Fitting a helical minibinder to the loops of a DUF1540 protein

A site made of loops poses an awkward chemical problem. Much of its surface is backbone, whose polar groups need new partners when water is displaced, and its hydrophobic side chains are scattered among glycines and charged residues. Such was the site on this target, a DUF1540 domain-containing protein from Actinomycetospora. All structures here were computed, and every change in binding reflects a prediction of the interface, with nothing measured.

Target sequence: MTSMRELPTVQSCAATSCSYNEGSSCHAGAITVGGSACGTFVEISFRGGVEAGGLVGACHRSECKFNDKLECTASSVEIGQGADVADCLTYEAR

Starting binder, 83 residues: SSKKAKALIKEIVNVAYPNASEKDKSKLRKKIGDSFTFHVDRILSHDEKIENLDDKEIKKILIKIFKQFLKKADKEKLLKILQ

The binder laid its second helix along the target, from Ile44 and Phe46 at one end to His60 and Lys69 through Glu71 at the other. Its third helix lay near the target's Tyr20, Gly29 and Ala30. A script chose the swaps, and each candidate was compared with the baseline, the best design up to then.

Asp24Ile, in the binder's second helix, was predicted to be harmful. The aspartate had rested against the target's Ile44 and Phe46 while hydrogen bonding to both the side chain and backbone of its Ser45. Isoleucine cannot make those bonds, which probably mattered despite the hydrophobic neighbours. No reliable pose emerged for this candidate.

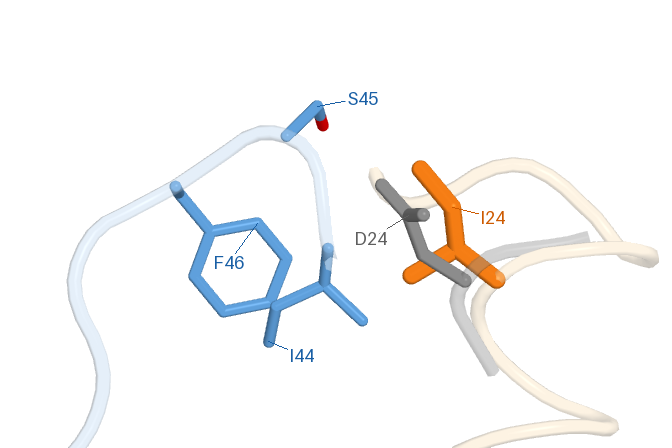
Asp24Ile overlaid on the earlier pose near Ile44, Ser45 and Phe46, with the old side chain gray, the new one orange and target residues blue. In every panel, a dashed line is a polar contact in that particular model; only those that persist from model to model count as bonds in the text.

His46Glu, at the far end of that helix, underperformed in silico. The histidine had donated a hydrogen bond to the backbone of the target's Lys69 and leaned on Lys69 and Glu71. The new complex could not be placed with confidence, but a carboxylate would be a poor donor and might be repelled by the target's Asp68 and Glu71.

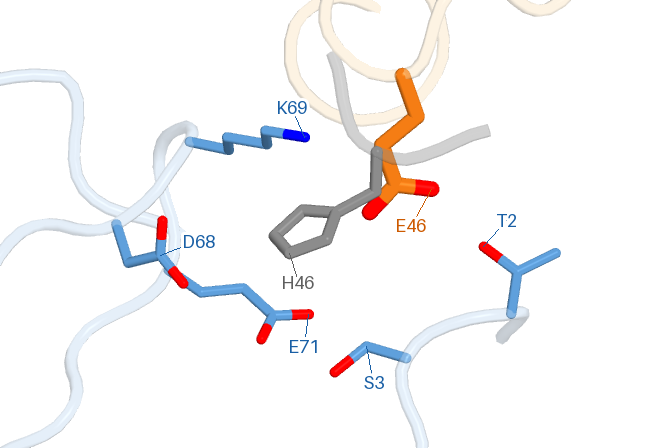
His46Glu overlaid on the earlier pose beside the target's Asp68, Lys69 and Glu71.

Arg42Glu was expected to reduce affinity. From the second helix, the arginine had formed a salt bridge with the target's Glu71, bonded to the Gly57 backbone and lain against Ala58 and Leu70. Reversing the charge presumably turned attraction into repulsion, though the resulting pose was too uncertain to inspect.

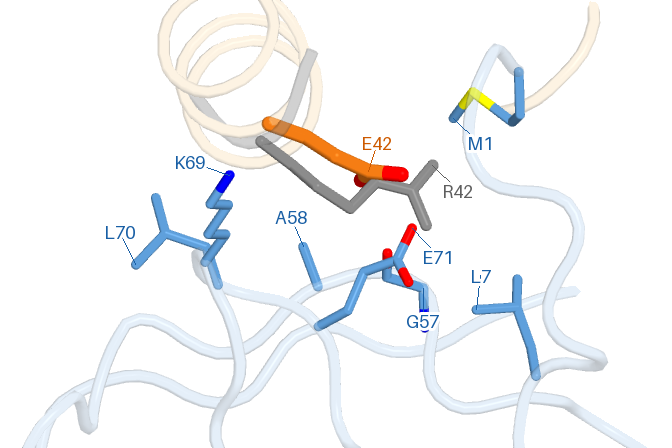
Arg42Glu overlaid on the earlier pose among the target's Gly57, Ala58, Leu70 and Glu71.

Together, Leu28Pro and Asp47Glu were predicted to be harmful. Leu28 had touched the target's Ile44, whereas Asp47, in a binder loop, had no consistent partner. No dependable pose was found. Proline within the second helix was the likelier culprit, since it interrupts backbone hydrogen bonding, but the swaps were not separated.

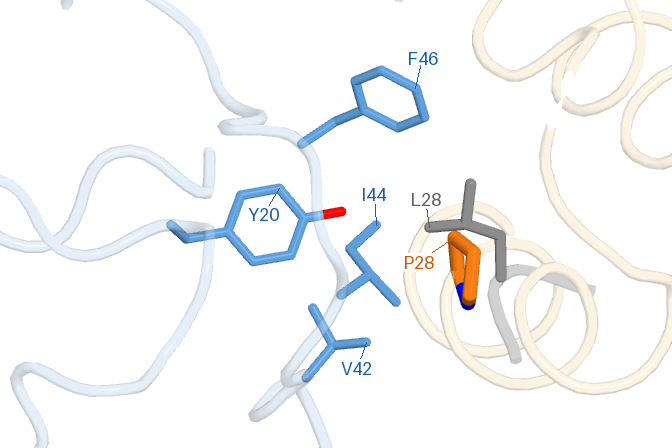
Leu28Pro with the target's Val42, Ile44 and Phe46.

The candidate carrying Tyr17Glu and Asp24Tyr underperformed in silico and also lacked a convincing pose. Tyr17, in a binder loop, had lain against the target's Phe46. The pair put a charge in place of that aromatic contact and removed the carboxylate that held the target's Ser45, and either loss could have been responsible.

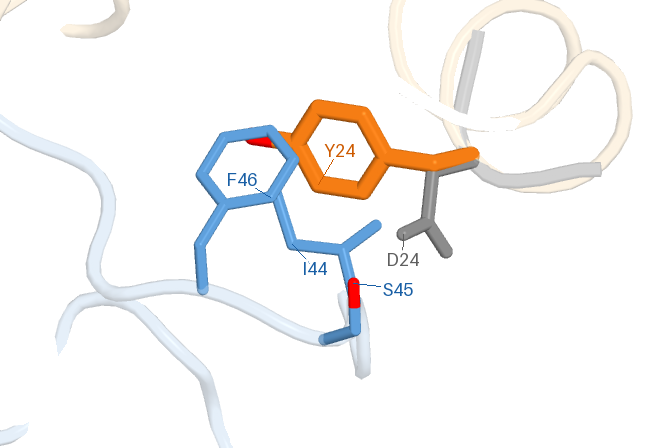
Asp24Tyr overlaid on the earlier pose near the target's Ile44, Ser45 and Phe46.

Phe38Tyr, Gln68Glu and Lys72Asn were jointly expected to enhance affinity, and this candidate became the baseline. On the second helix, the tyrosine kept phenylalanine's contacts with the target's Thr32, Gly34 and His60, though not Val33. Gln68, on the third helix, had touched the target's Gly29 and bonded to the Ala30 backbone, and Lys72, in the following loop, had paired with its Glu51. Neither replacement found a steady partner, so the contacts did not explain the gain.

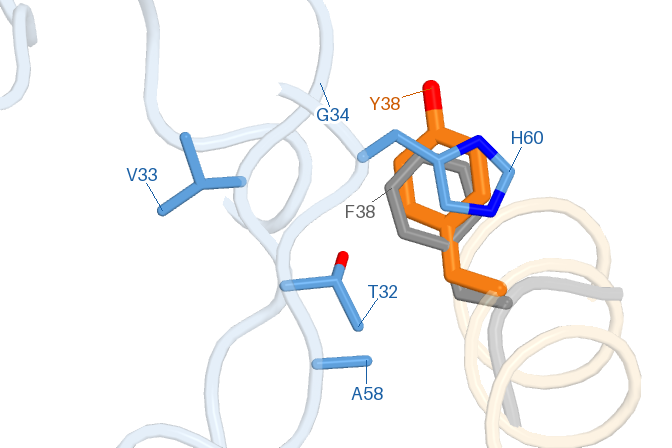
Phe38Tyr beside the target's Thr32, Val33, Gly34 and His60.

Combining Tyr17Ala, Asp24Tyr and Asp41Thr was predicted to be very harmful. Besides removing the side chains that met the target's Phe46 and Ser45, it took away a second-helix aspartate that hydrogen bonded to the target's His60. No trustworthy pose remained, plausibly because both ends of the interface were disturbed at once.

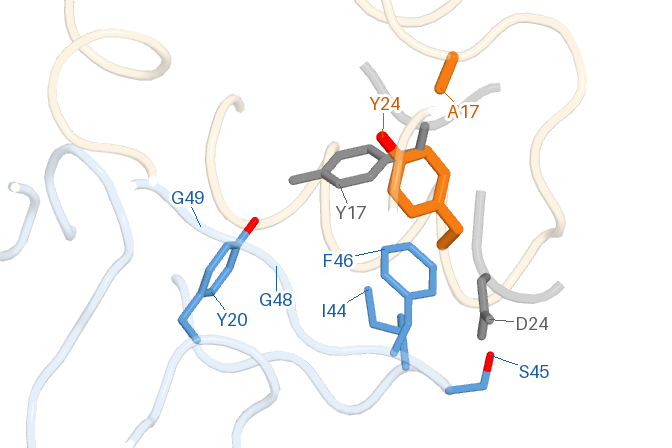
Asp24Tyr and Tyr17Ala overlaid on the earlier pose around the target's Ile44, Ser45 and Phe46.

With Ser45Leu and Lys71Ser, the binder outperformed the baseline by a wide margin in silico, and both swaps were carried forward. On the second helix, serine had reached only the target's Lys69, while leucine also met Leu70, a natural hydrophobic partner. In the binder loop, Lys71 had made no lasting contact, and serine merely grazed the target's His27, Gly49 and Val50. The third helix also engaged: Lys67 made a backbone-to-backbone bond with the target's Gly29, and Glu68 met Ile31 and bonded to the Thr32 backbone. Either swap, or both, could have driven the gain.

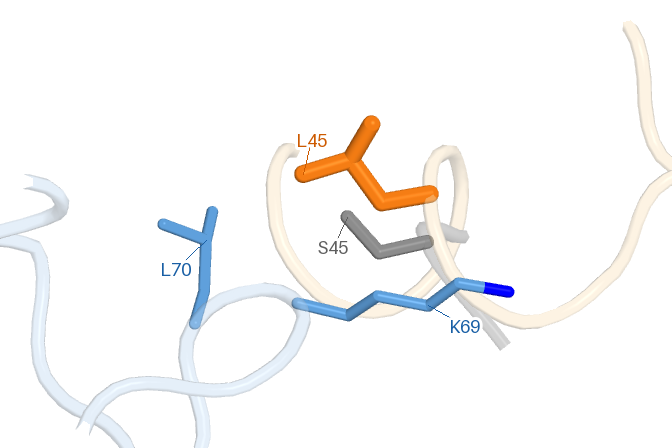
Ser45Leu with the target's Lys69 and Leu70.

Tyr38His with Lys67Trp was expected to reduce affinity sharply. The histidine gained a hydrogen bond to the target's Thr32 and stayed against His60, but no longer covered Gly34. The tryptophan found no regular partner, and the backbone bond to the target's Gly29 disappeared. The pose shifted and the binder's Glu68 let go of Ala30, Ile31 and the Thr32 backbone, which may have outweighed the new bonds.

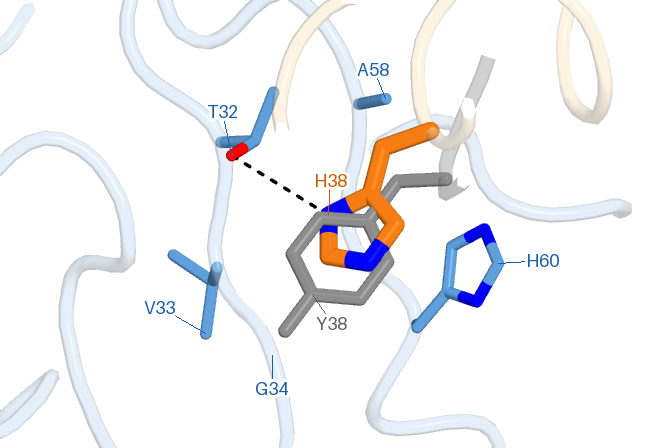
Tyr38His near the target's Thr32, Gly34 and His60.

On its own, Ser35Asn underperformed badly in silico. This second-helix serine had only brushed the target's Thr32, whereas asparagine hydrogen bonded to it and to the Gly39 backbone. Meanwhile the binder's Glu68 lost Ile31 and the Thr32 backbone, and Lys67 lost its bond to Gly29. The larger side chain seemed to compete with the third helix for the same patch, so its added bonds came at a price.

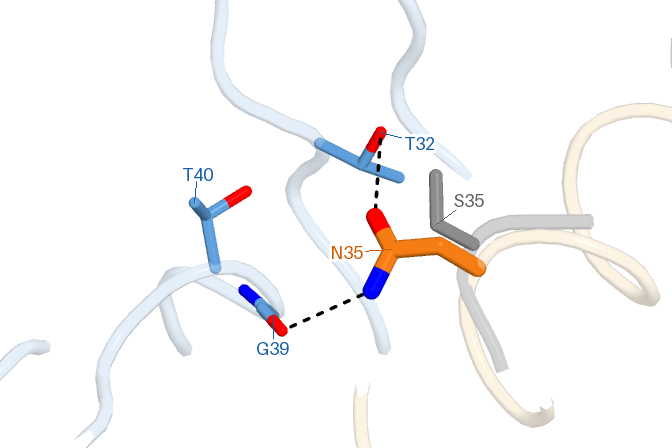
Ser35Asn with the target's Thr32, Gly39 and Thr40.

Three second-helix swaps, Lys27Tyr, Leu45Gln and His46Asp, were together predicted to be strongly harmful. The tyrosine preserved lysine's contacts with the target's Ile44 and Glu43 backbone and added Val42. Glutamine, however, kept only Leu70, and aspartate lost histidine's hold on Lys69 and Glu71. The damage probably lay at that end, consistent with the earlier acid at binder position 46.

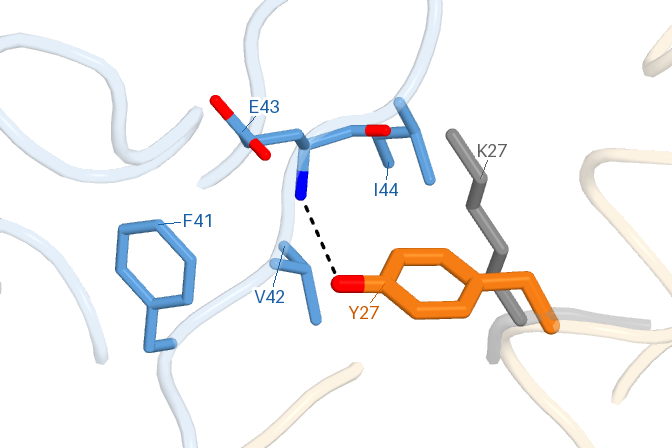
Lys27Tyr beside the target's Val42, Glu43 and Ile44.

A large reduction in affinity was expected from Lys31Ser, Glu68Ala and Asn72Lys. Lys31, on the second helix, had bonded to the target's Phe41 backbone and touched Val42; serine bonded to the Thr40 backbone instead. In this baseline, Glu68 hydrogen bonded to the target's Thr32 and Thr40, and Asn72 bonded to the Arg47 backbone while resting on Gly48 and Gly49. Alanine moved over to the target's His27, Ala28 and Gly49, and the new lysine held nothing steadily. The third helix appeared to have lost its seat.

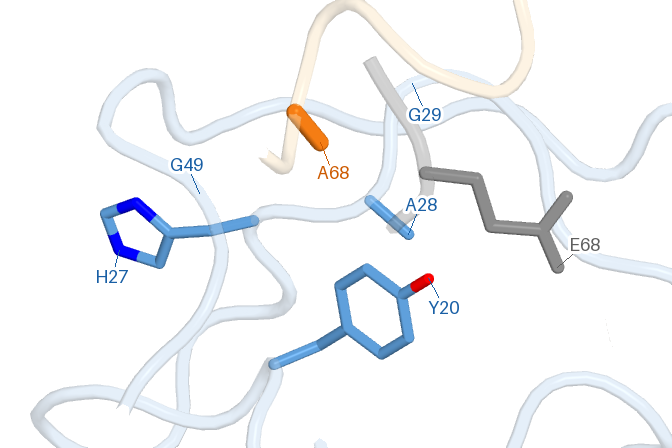
Glu68Ala near the target's His27, Ala28 and Gly49, with the old binder overlaid on the new pose.

Phe69His, a single swap in the third helix, was predicted to be very harmful. Phenylalanine had lain against the target's Tyr20 and Thr40. Histidine kept Thr40 and the bond from its own backbone to Tyr20, but traded packing on Tyr20 for a further hydrogen bond, and neighbouring Glu68 lost Ile31 and the Thr32 backbone. A polar ring apparently suited this spot poorly.

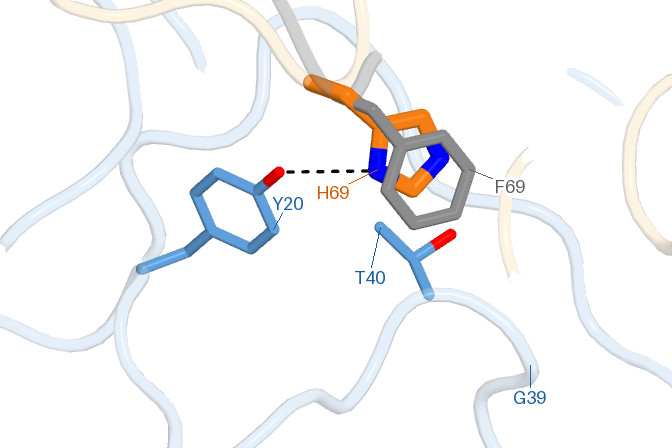
Phe69His with the target's Tyr20, Gly39 and Thr40.

The combination of Arg42Val, Lys67Arg and Phe69Leu underperformed markedly in silico. Valine scarcely reached the target's Ala58, Leu70 and Glu71 and could form no salt bridge. Arg67 lacked the backbone bond to Gly29 and only skimmed Val50, while Leu69 retained Tyr20 but lost Thr40. With so much changed, leucine itself could not be judged.

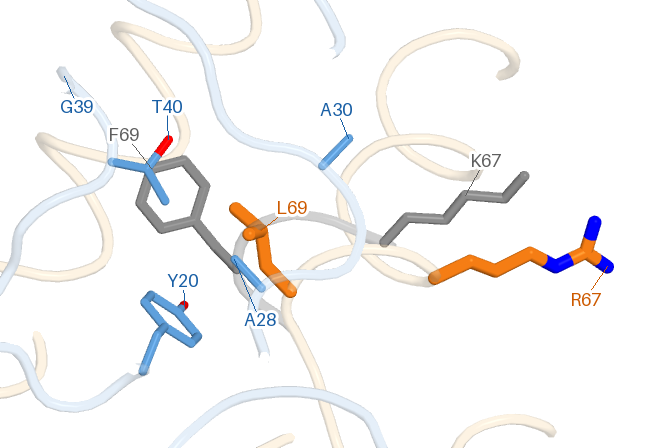
Phe69Leu and Lys67Arg near the target's Tyr20, Ala30 and Thr40.

Asp24Glu with Leu28Pro was expected to reduce affinity substantially. The longer acid still bonded to the side chain of the target's Ser45 but missed its backbone, and touched Phe46 in place of Ile44. Proline stayed against Ile44, yet the pose moved and the binder's Lys27 lost its bond to the Glu43 backbone. Extra reach, a distorted helix or both may have spoiled the fit.

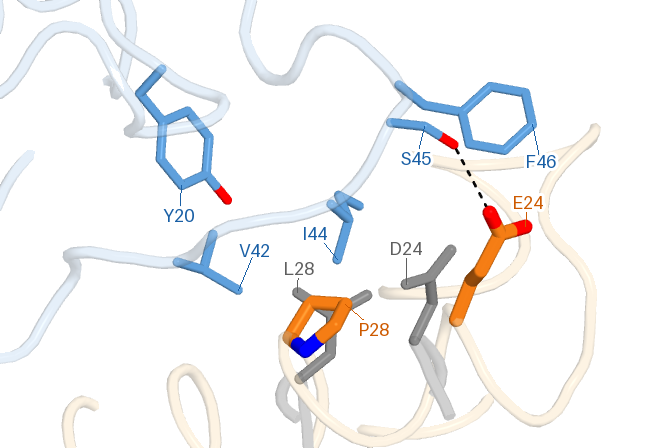
Asp24Glu and Leu28Pro beside the target's Ile44, Ser45 and Phe46.

Restoring two starting residues, through Glu68Gln and Asn72Lys, was predicted to be strongly harmful. Glutamine touched only the target's Gly29, giving up the bonds to Thr32 and Thr40, and lysine lost asparagine's hold on Arg47 through Gly49. So at least one of these residues, which had no steady partners when introduced, mattered in this baseline.

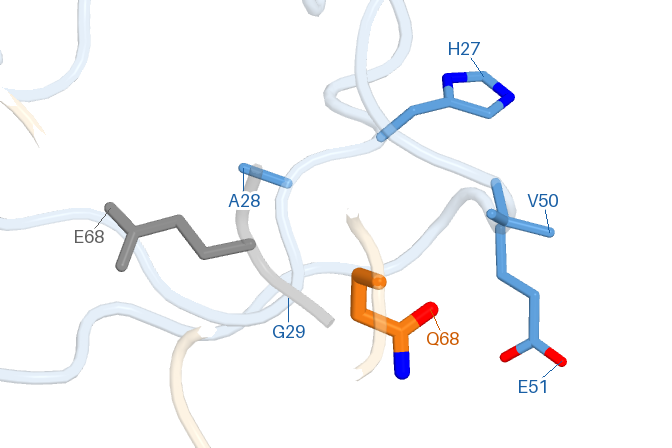
Glu68Gln near the target's His27, Ala28 and Gly29, with the old binder overlaid on the new pose.

Lys64Ile, on the third helix, outperformed in silico and became the baseline. The lysine had no stable contact, and isoleucine only just reached the target's Ala30. Elsewhere the binder's Lys67 settled against Gly29 and its Ile43 and His46 met the target's Met1, while Glu68 lost some packing on Thr32. A nonpolar side chain may have helped seat the helix, though the direct contact was too slight to explain much.

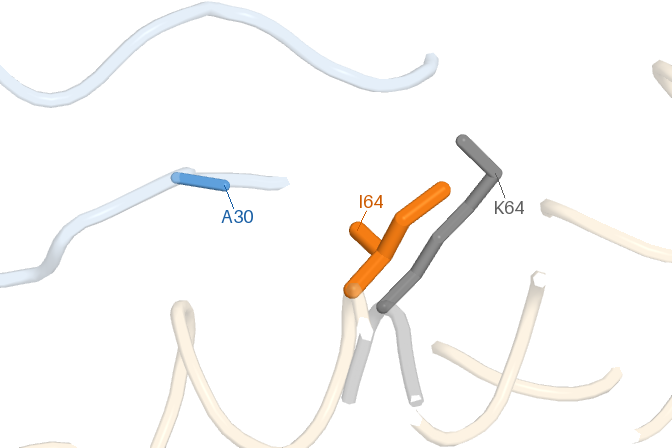
Lys64Ile with the target's Ala30.

Phe69Met was predicted to be harmless but no improvement, so phenylalanine stayed. Methionine kept the contact with the target's Thr40 and the bond from its own backbone to Tyr20, without packing on that ring. Histidine had lost the same packing at far greater cost, suggesting that nonpolar character mattered more than aromaticity. The contacts with the target's Met1 also vanished, with no evident penalty.

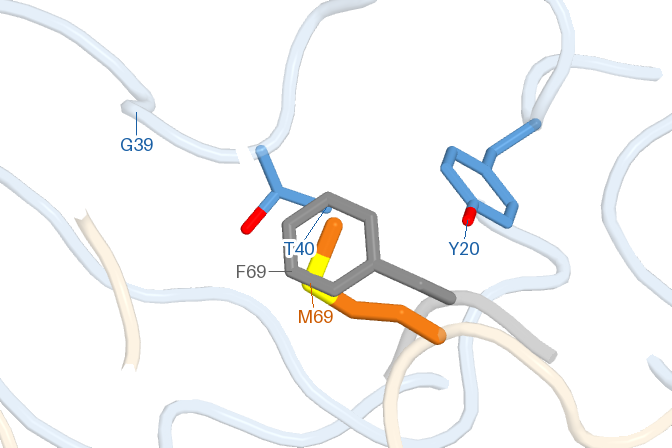
Phe69Met with the target's Tyr20, Gly39 and Thr40.

Glu68Trp with Lys75Leu was expected to reduce affinity greatly. Position 75, on the binder's fourth helix, had no steady target contact with either residue. Tryptophan lay on the target's Gly29 and Ala30 and took over Lys67's backbone bond to Gly29, but abandoned Thr32 and Thr40. Bulk probably could not substitute for the carboxylate's hydrogen bonds.

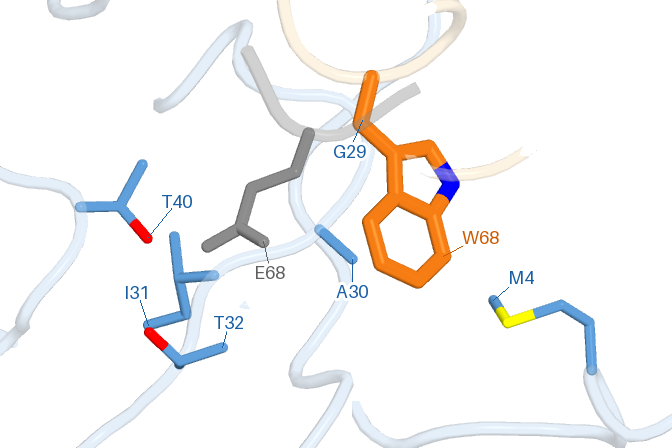
Glu68Trp among the target's Gly29, Ala30, Thr32 and Thr40.

The best design overall carried Phe38Tyr, Ser45Leu, Lys64Ile, Gln68Glu, Lys71Ser and Lys72Asn. It far outperformed the start in silico, with a confidently predicted interface.

Final binder: SSKKAKALIKEIVNVAYPNASEKDKSKLRKKIGDSFTYHVDRILLHDEKIENLDDKEIKKILIIIFKEFLSNADKEKLLKILQ

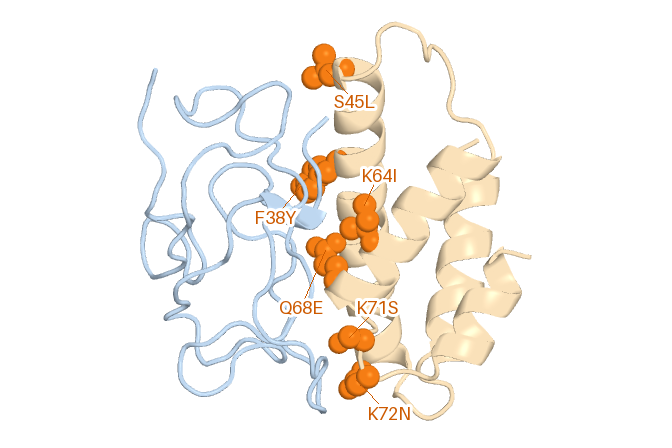
The final complex, with the target pale blue, the binder pale orange and the side chains that differ from the start as orange spheres.

Along the binder's second helix, the predictions favored a short acid at 24 for the target's Ser45, arginine at 42 for Glu71, and histidine at 46 for the Lys69 backbone. With less certainty, since they changed only alongside other swaps, they favored tyrosine at 38 over the target's Thr32 and His60, and leucine at 45 against Lys69 and Leu70. The binder's Tyr17, Lys27, Leu28, Lys31 and Asp41 also carried the modelled interface, but were never tested singly.

Around the third helix, the predictions favored isoleucine at 64 and phenylalanine or methionine at 69 and, on evidence from combined swaps, glutamate at 68 for the target's Thr32 and Thr40, with serine at 71 and asparagine at 72 beside its glycine-rich loop. They argued against acids at binder positions 42 and 46, histidine at 69, enlarging Ser35 to asparagine and, probably, proline at 28. Above all, they favored keeping both helices seated, since new hydrogen bonds did not pay when Glu68 lost its grip on the target's backbone.